# Mutating an antibody Fv against glutamate decarboxylase

The target is glutamate decarboxylase from a Bacillota bacterium, possibly just one domain of it.

Target sequence: MWKVIYIAPSIHVAKRLKELLTAEGLLVTERALGGGETVSHGPIELLVPKSEAAEAHEILNRMLCSQAMGVRPRG

Starting heavy and light chains, each numbered sequentially: VH: QVQLQQSGPELVKPGASVKISCKASGYNVNKYAMNWVKQRPGQGLEWIGRIRFRSGVMNYSEKFKGKATLTADKSSSTAYMHLSSLTSVDSAVYFCARFARSYPDDNDDDYWGQGTSVTVSS VL: DILLTQSPAILSVSPGERVSLSCRASQSIEKDLHWYQQRTNGSPRPLIKYASTLESGIPSRFSGSGSGTDFTLNINSVESEDIADYFCQQNFDSPLTFGAGTKLELK

Computed backbone of the complex, before any changes:
């Protein structure tokens, strides 16, 4: 069972967050929100297995809090 | 070769605390969670929780919140479980384990430590 | 919590017999069901991951099948070294849970 844990505003943000979550050992997949075409410029859903969703949320929450302090890791 | 080496047996009085260690070798600990499992004689196996070395993020079974505290030291590749306020129901063998993730990797198998016996004597 | 029910609790067999051990989940867990062997005073030994995938180094007499709620571990021809407890575990949802086990004995 895959759960949506984040909706990234772009493919570049999605890839950055996927890399960070994968470095923690989480299984991560991406799904385009606005259609079936993989190259759409719309939002991208990030999904993880249900049993790991709470940990994924906590990892993302810690990173987003760090970004809120004015230092952004994304390019 | 993946190995999980646990600390030795503990014999303690009721009300005491113990800290069990699990030293991992043969893989990148940052890429897996370390799980902890309790086994009482005749009671089967219970998942206590897991911790991720890289972030320190934990997930506890509700039953063990307040009883178990998980920590990890990535510099020594060692996970720890602290058990507090011990009573007779805490007498058990405690295992650390690295569970397989979904592949794609060739060697994504389960590995378990040898177990640490904790005996709480009255 | 997802309950895993194993049956039978104890199974007595002759060497060379084929055996089947059952694990039933209280809700669908897809294929996220794993099998372990545990000898007296030993640590769990992984046998089968994801319902049917043999762990490295496990003899081919072991096999697993099932999906959803009903799962089976098979031992094609039981050997004396197979005397152990066998249990299933799900990793579909937190908390992770285990079956109570089946004790395999030789007659």
């Amino acid at each position: 069972m895959w759960k949506v844990i984040y909706i990234a505003p772009s493919i570049h943000v999605a890839k950055r967050l996927k890399e960070l979550l994968t470095a923690e050992g989480l299984l991560v997949t991406e799904r385009a929100l606005g259609g079936g075409e993989t190259v759409s410029h719309g939002p991208i859903e990030l999904l993880v297995p249900k049993s790991e969703a709470a940990e994924a949320h906590e990892i993302l929450n810690r990173m987003l809090c760090s970004q809120a302090m004015g230092v952004r890791p994304r390019g | 070769q993946v190995q999980l080496q646990q600390s030795g047996p503990e014999l303690v009085k009721p009300g005491a605390s113990v800290k069990i260690s699990c030293k991992a070798s043969g893989y990148n600990v940052n890429k897996y969670a370390m799980n902890w499992v309790k086994q009482r004689p005749g009671q089967g196996l219970e998942w206590i929780g897991r911790i991720r070395f890289r972030s320190g993020v934990m997930n506890y079974s509700e039953k063990f919140k307040g009883k178990a505290t998980l920590t990890a030291d990535k510099s020594s590749s060692t996970a720890y479980m602290h058990l507090s306020s011990l009573t007779s129901v805490d007498s058990a063998v405690y295992f650390c384990a690295r569970f397989a993730r979904s592949y794609p990797d060739d060697n994504d198998d389960d590995y378990w430590g040898q177990g640490t016996s904790v005996t709480v004597s009255s | 919590d997802i309950l895993l029910t194993q049956s039978p609790a104890i199974l007595s067999v002759s060497p060379g017999e084929r055996v089947s051990l059952s694990c039933r989940a209280s809700q669908s867990i897809e294929k996220d069901l794993h099998w372990y062997q545990q000898r007296t005073n030993g640590s769990p030994r992984p046998l089968i991951k994801y319902a049917s995938t043999l762990e490295s180094g496990i003899p081919s007499r072991f096999s697993g099948s099932g999906s959803g709620t009903d799962f089976t571990l098979n031992i094609n021809s039981v050997e004396s070294e197979d005397i152990a407890d066998y249990f299933c575990q799900q990793n579909f949802d937190s908390p992770l849970t285990f079956g109570a086990g089946t004790k395999l004995e030789l007659k």

Every structure here is predicted, and every binding outcome is computed from those structures rather than measured.

## Mutant 1

Which way does affinity shift with R to F at heavy position 52 and R to K at heavy position 101?

Prediction: Neither way; affinity is likely unchanged, and the starting design stays.

Heavy R52, in CDR-H2, forms salt bridges with target E52 and E55 and a hydrogen bond to the E24 backbone. The phenyl ring gives these up and lies against target G25, L26 and E55, so packing may offset the lost polar contacts. Heavy position 101 only grazes the target with either residue.

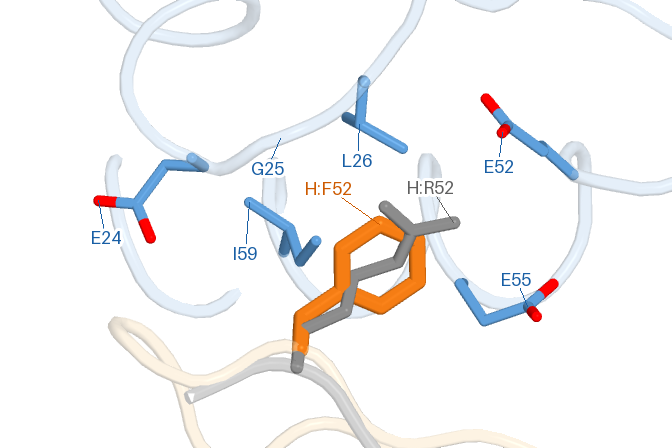
R to F at heavy position 52 near target G25, L26, E52 and E55, with the old side chain gray, the new one orange and target residues blue. Only one of the repeated predictions is pictured each time, with dashes for its possible hydrogen bonds; some don't hold up in repeat predictions, and the text doesn't count them.

## Mutant 2

Should K to Y at heavy position 31 be avoided?

Prediction: No, it is expected to boost binding, and this becomes the best design so far.

In CDR-H1, heavy K31 hardly reaches the target, whereas Y31 rests on the target's helical T22 and A23. Heavy N30 and R52 also gain hydrogen bonds to the target G25 backbone. The broad ring probably covers these small side chains better than a flexible lysine, steadying the nearby loops.

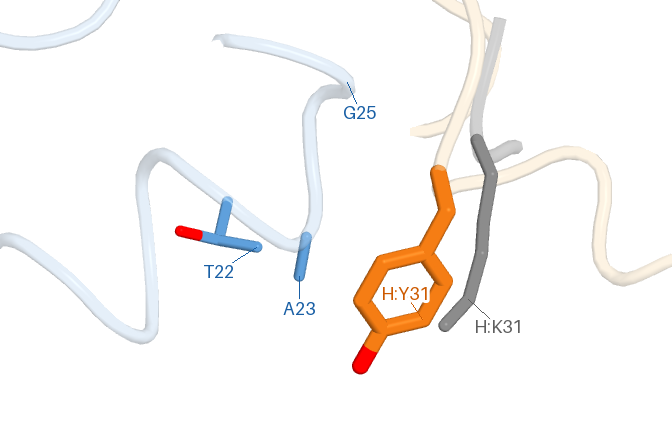
K to Y at heavy position 31, with target T22, A23 and G25.

## Mutant 3

Do R to G at heavy position 54 and V to I at heavy position 57 damage binding?

Prediction: They do; modelled binding suffers, and neither is kept.

Heavy R54 leans on target A23 and E24, and glycine has no side chain to replace that contact. Heavy I57 meets the same target residues as valine: E55, E58, I59 and R62. Lost packing at heavy position 54 seems the likelier cause, though the mutations are not tested separately.

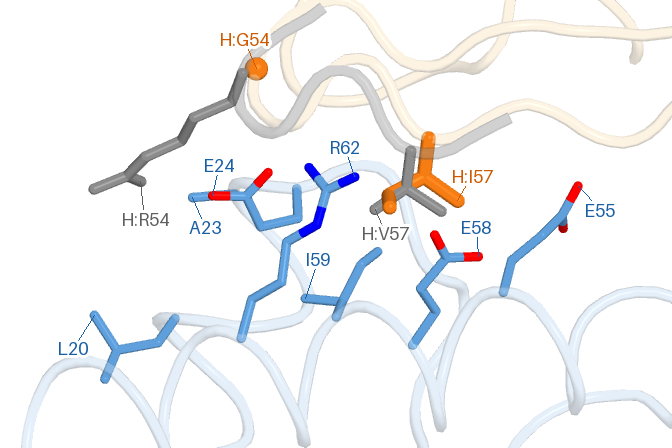
V to I at heavy position 57 and R to G at heavy position 54, with target A23, E24, I59 and R62.

## Mutant 4

How do Y to F at heavy position 103 and E to D at light position 30 alter recognition of the target?

Prediction: Recognition is about the same, so the best design so far stands.

Either ring at heavy position 103, in CDR-H3, just brushes target L27. The shorter light D30 loses the hydrogen bond that glutamate makes to the target M1 backbone, suggesting that this bond contributes little.

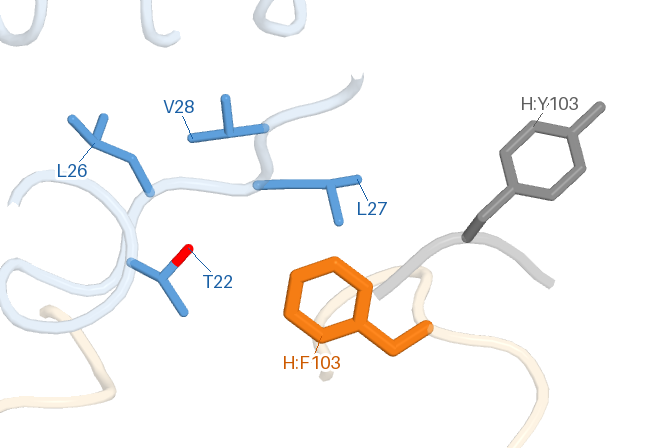
Y to F at heavy position 103 near target L26 and L27, with the old binder laid onto the new pose.

## Mutant 5

In which direction do Y to I at heavy position 31 and S to Q at light position 94 move affinity?

Prediction: Downward; affinity likely drops, and both are discarded.

Heavy I31 loses the ring's packing against target T22 and A23, and the neighbouring hydrogen bonds to target G25 disappear. Light Q94 adds hydrogen bonds to target E55 and the S51 backbone, but these apparently cannot compensate.

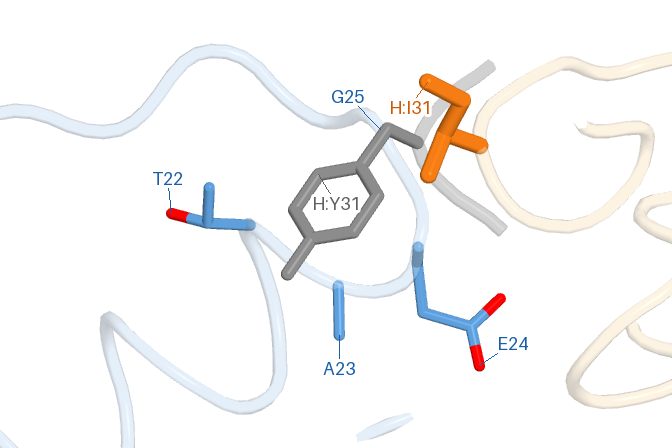
Y to I at heavy position 31, with target T22, A23, E24 and G25.

## Mutant 6

Is there reason to avoid N to T at heavy position 30 with R to N at heavy position 54?

Prediction: No, computed binding improves, and both join the best design so far.

Heavy T30 keeps the backbone hydrogen bond with target G25. Heavy N54 gives up arginine's contact with target A23 but stays against E24 and hydrogen bonds to it. A compact amide may suit this carboxylate better, although the gain belongs to the pair.

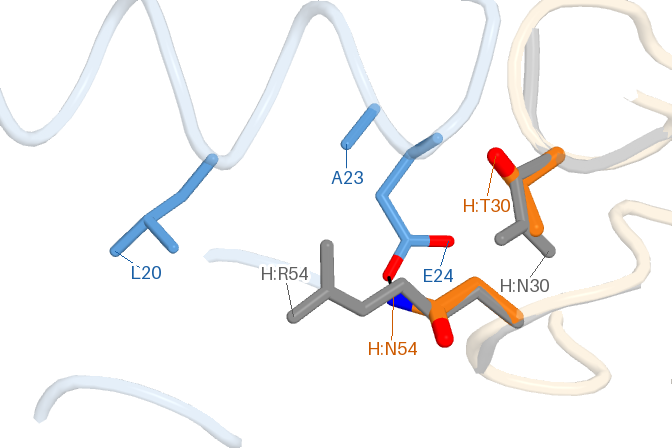
R to N at heavy position 54 and N to T at heavy position 30, with target L20, A23 and E24.

## Mutant 7

Is binding harmed by R to P at heavy position 50 and N to S at heavy position 59?

Prediction: It is; predicted binding suffers badly, and the pair is dropped.

Heavy R50 forms a salt bridge with target E55 and a hydrogen bond to the S51 backbone, while heavy N59 hydrogen bonds to target E55. Proline and serine make none of these, and light F92 also loses its backbone bond with target S51. Removing two partners of one glutamate together plausibly explains the large loss.

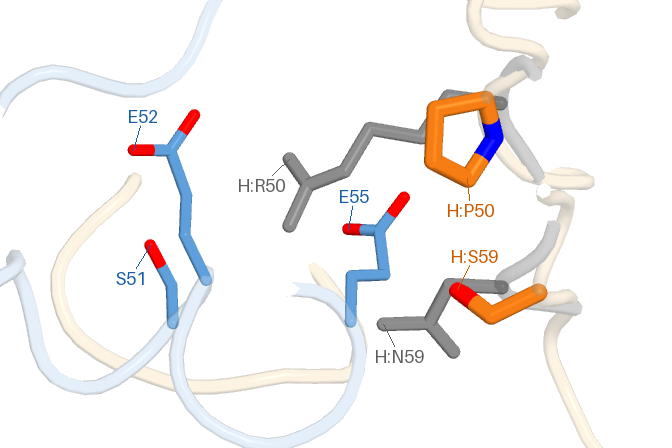
R to P at heavy position 50 and N to S at heavy position 59, with target S51, E52 and E55.

## Mutant 8

What happens to recognition with N to D at heavy position 54 and R to E at heavy position 101?

Prediction: Recognition worsens sharply, and neither mutation is kept.

The mutant cannot be placed reliably on the target, so its contacts are unknown. Heavy D54 would put a negative charge beside target E24, where asparagine donates a hydrogen bond, and heavy E101 adds another acid near an acidic site. Repulsion is a reasonable inference.

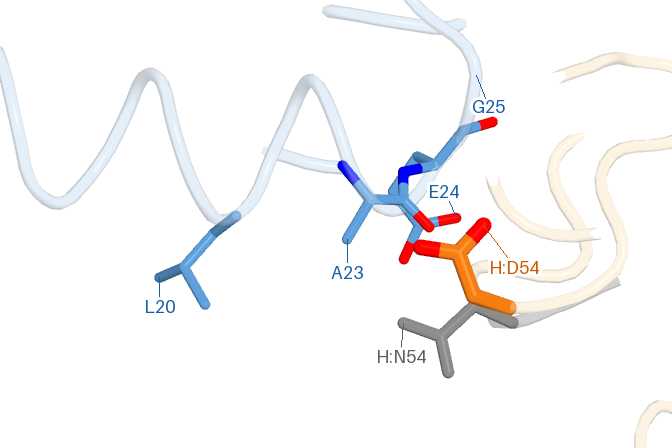
N to D at heavy position 54 near target A23, E24 and G25, with the mutant laid onto the earlier design's pose.

## Mutant 9

Which way do R to Y at heavy position 52 and D to H at heavy position 106 shift affinity?

Prediction: Upward; affinity likely rises, making this the best design so far.

Heavy Y52 trades arginine's salt bridges and hydrogen bonds for packing across target G25, L26, E55 and I59. Heavy T30 gains a hydrogen bond to the target A23 backbone, while heavy S55 loses its bonds to target E24. The ring seems to suit this partly nonpolar surface between loop and helix. Heavy position 106 makes no lasting contact before or after, but removing its negative charge may also help.

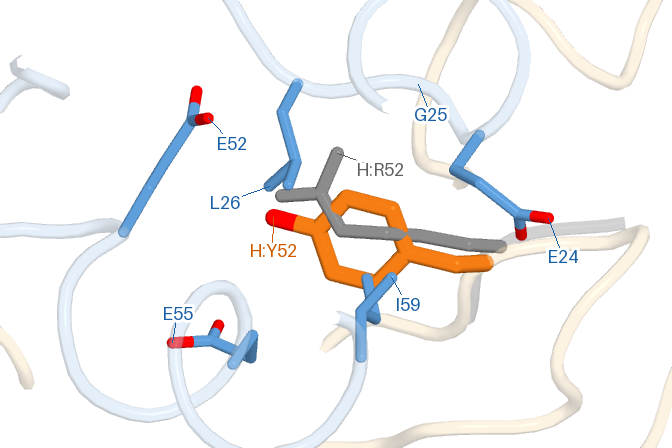
R to Y at heavy position 52, with target G25, L26, E52, E55 and I59.

## Mutant 10

Should Y to S at heavy position 52 with R to I at heavy position 101 be avoided?

Prediction: Yes, expected binding drops steeply, so the best design so far stands.

No trustworthy model of the complex emerges. Serine is probably too small to cover the surface beneath heavy Y52. Replacing heavy R101, which lies against target L27, also removes a positive charge and may add to the loss.

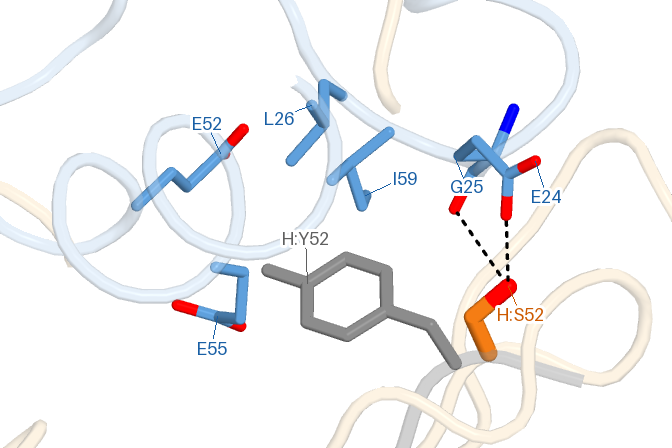
Y to S at heavy position 52, with target G25, L26, E55 and I59.

## Mutant 11

Do A to L at heavy position 33 and N to P at heavy position 59 weaken binding?

Prediction: They do; modelled binding suffers, and both are set aside.

Heavy P59 still touches target E55 but cannot donate asparagine's hydrogen bond, and heavy V57 loses contact with target R62. Heavy L33, like alanine, only skims the target. These losses, or strain from proline, may outweigh new contacts such as a salt bridge between heavy R101 and target E52.

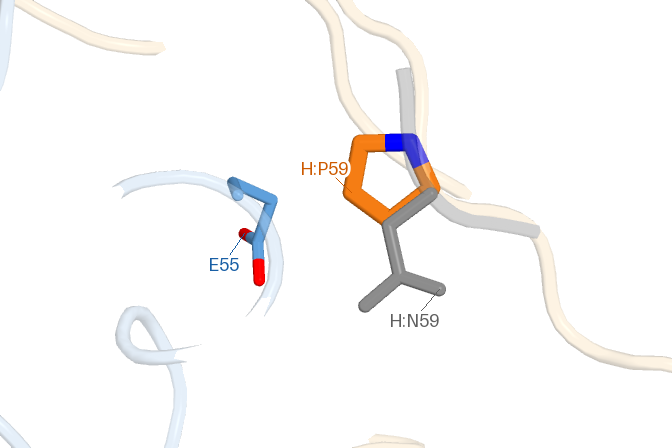
N to P at heavy position 59, with target E55.

## Mutant 12

How is recognition affected by Y to E at heavy position 52 and D to N at light position 93?

Prediction: Recognition becomes far worse, and neither is carried forward.

The binder's placement is too uncertain to assign contacts. Heavy E52 would replace the ring with an acid close to several target glutamates, while neutral light N93 could not keep aspartate's salt bridge with target K50. Both plausibly spoil the match of charges.

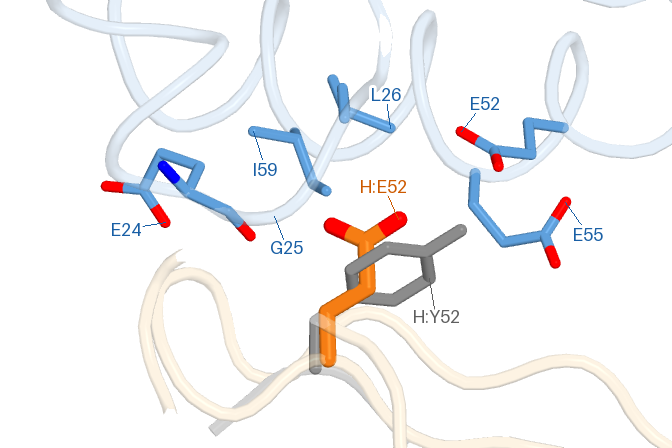
Y to E at heavy position 52 near target E24, L26, E52 and E55, with the mutant laid onto the earlier design's pose.

## Mutant 13

Where does affinity go with Y to K at heavy position 31?

Prediction: Downward; affinity likely drops, so tyrosine stays.

Restoring lysine removes the packing on target T22 and A23, and heavy T30 loses its hydrogen bond to the target A23 backbone. A new bond from heavy Y52 to target E52 appears insufficient to compensate. This single mutation supports the value of heavy Y31 even after its neighbours have changed.

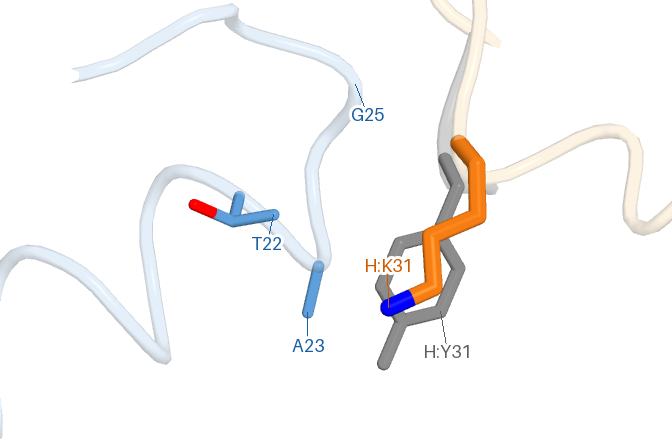
Y to K at heavy position 31, with target T22, A23 and G25.

## Mutant 14

Is Y to A at heavy position 52 a mutation to avoid?

Prediction: Yes, computed binding falls greatly, and tyrosine is retained.

Alanine loses the ring's packing against target G25, L26, E55 and I59. Heavy T30 loses its bond to target A23, although heavy S55 regains its bonds to target E24. With no accompanying mutation, the loss traces to heavy position 52, which appears to need a large side chain.

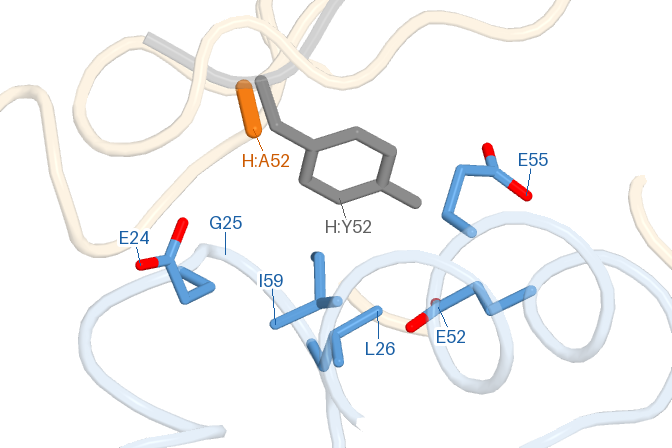
Y to A at heavy position 52, with target E24, G25, L26, E55 and I59.

## Mutant 15

Do R to P at heavy position 50 and H to Y at heavy position 106 damage binding?

Prediction: They do; predicted binding weakens, and neither is kept.

Heavy P50 sits against target E55 but lacks arginine's salt bridge and its bond to the target S51 backbone. Light F92 again loses its backbone bond with target S51. Heavy Y106 reaches target L27, apparently too small a gain to replace that polar network.

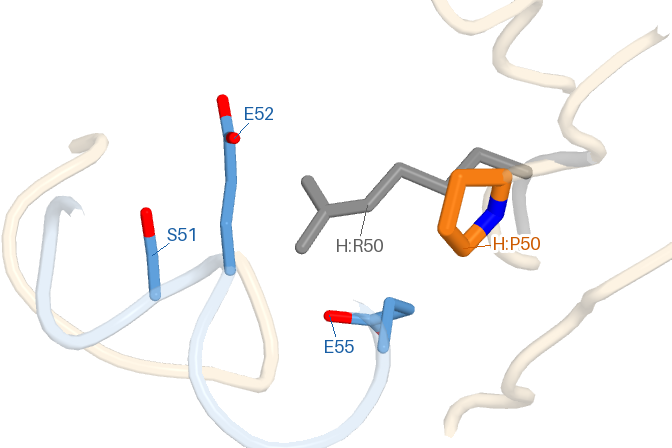
R to P at heavy position 50, with target S51, E52 and E55.

## Mutant 16

How does Y to P at heavy position 103 alter recognition?

Prediction: Recognition is essentially unchanged, and the best design so far keeps tyrosine.

Heavy Y103 rests on target L27, whereas proline meets target W2. One nonpolar contact seems to substitute for another, suggesting that this part of CDR-H3 tolerates different shapes.

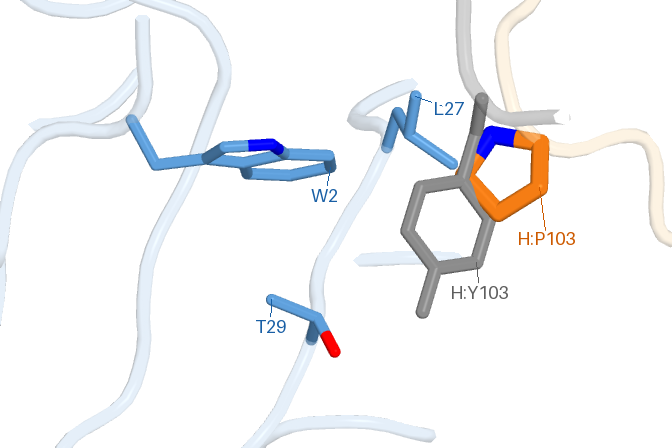
Y to P at heavy position 103, with target W2, L27 and T29.

## Mutant 17

Which way does affinity move with Y to M at heavy position 31 and F to L at light position 92?

Prediction: Downward; affinity likely drops, and both are discarded.

Heavy M31 still covers target T22 and A23. Light L92 keeps both the contact with target M1 and the backbone bond with target S51. The contacts therefore do not explain the drop, and either lost ring could be responsible.

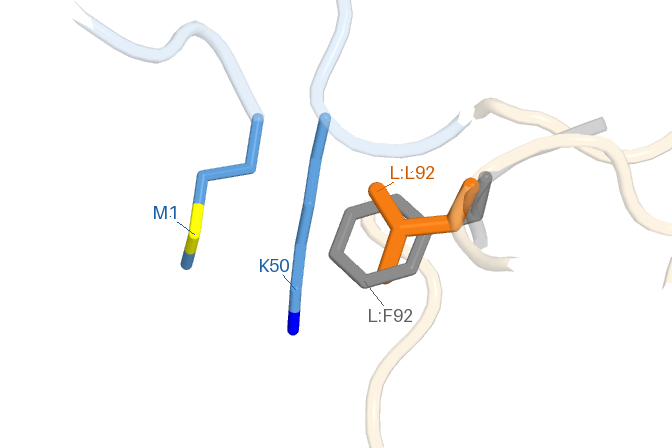
F to L at light position 92, with target M1 and K50.

## What does this target want from a binder?

The best design overall is mutant 9, with a confidently modelled interface and far better predicted binding than the start. Its mutations are all in the heavy chain: N to T at position 30, K to Y at 31, R to Y at 52, R to N at 54 and D to H at 106.

Final sequences: VH: QVQLQQSGPELVKPGASVKISCKASGYNVTYYAMNWVKQRPGQGLEWIGRIYFNSGVMNYSEKFKGKATLTADKSSSTAYMHLSSLTSVDSAVYFCARFARSYPDHNDDDYWGQGTSVTVSS VL: DILLTQSPAILSVSPGERVSLSCRASQSIEKDLHWYQQRTNGSPRPLIKYASTLESGIPSRFSGSGSGTDFTLNINSVESEDIADYFCQQNFDSPLTFGAGTKLELK

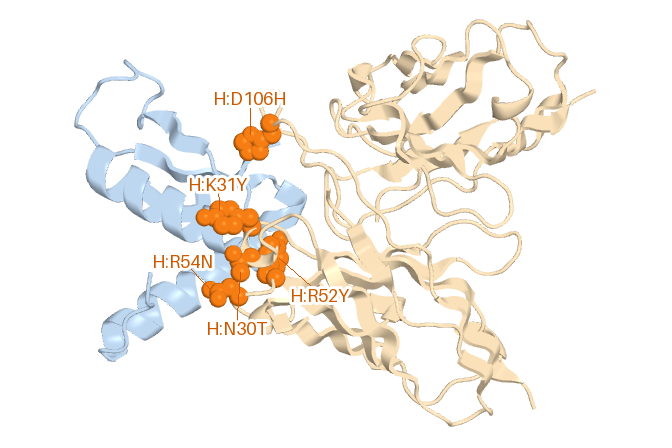
The whole final complex, with the target pale blue, the binder pale orange and side chains that differ from the start as orange spheres.

The predictions most clearly favor tyrosine at heavy position 31, over target T22 and A23, and a large side chain at heavy position 52, over target G25, L26, E55 and I59. Tyrosine fills the latter place in the best design, with arginine and phenylalanine also workable.

Paired mutations suggest keeping hydrogen bond donors beside the target's glutamates: heavy R50 and N59 for target E55, and heavy N54 for target E24. Around these, heavy V57 lies against the target helix, light N91 and F92 hold target S51 through their backbones, and light D93 pairs with target K50. Heavy position 103 and light position 30 appear more tolerant.

The predictions disfavor small residues at heavy position 52 and losing the ring at heavy position 31. Less directly, they argue against proline at heavy positions 50 and 59, glycine at heavy position 54, and new acids facing the target's glutamates.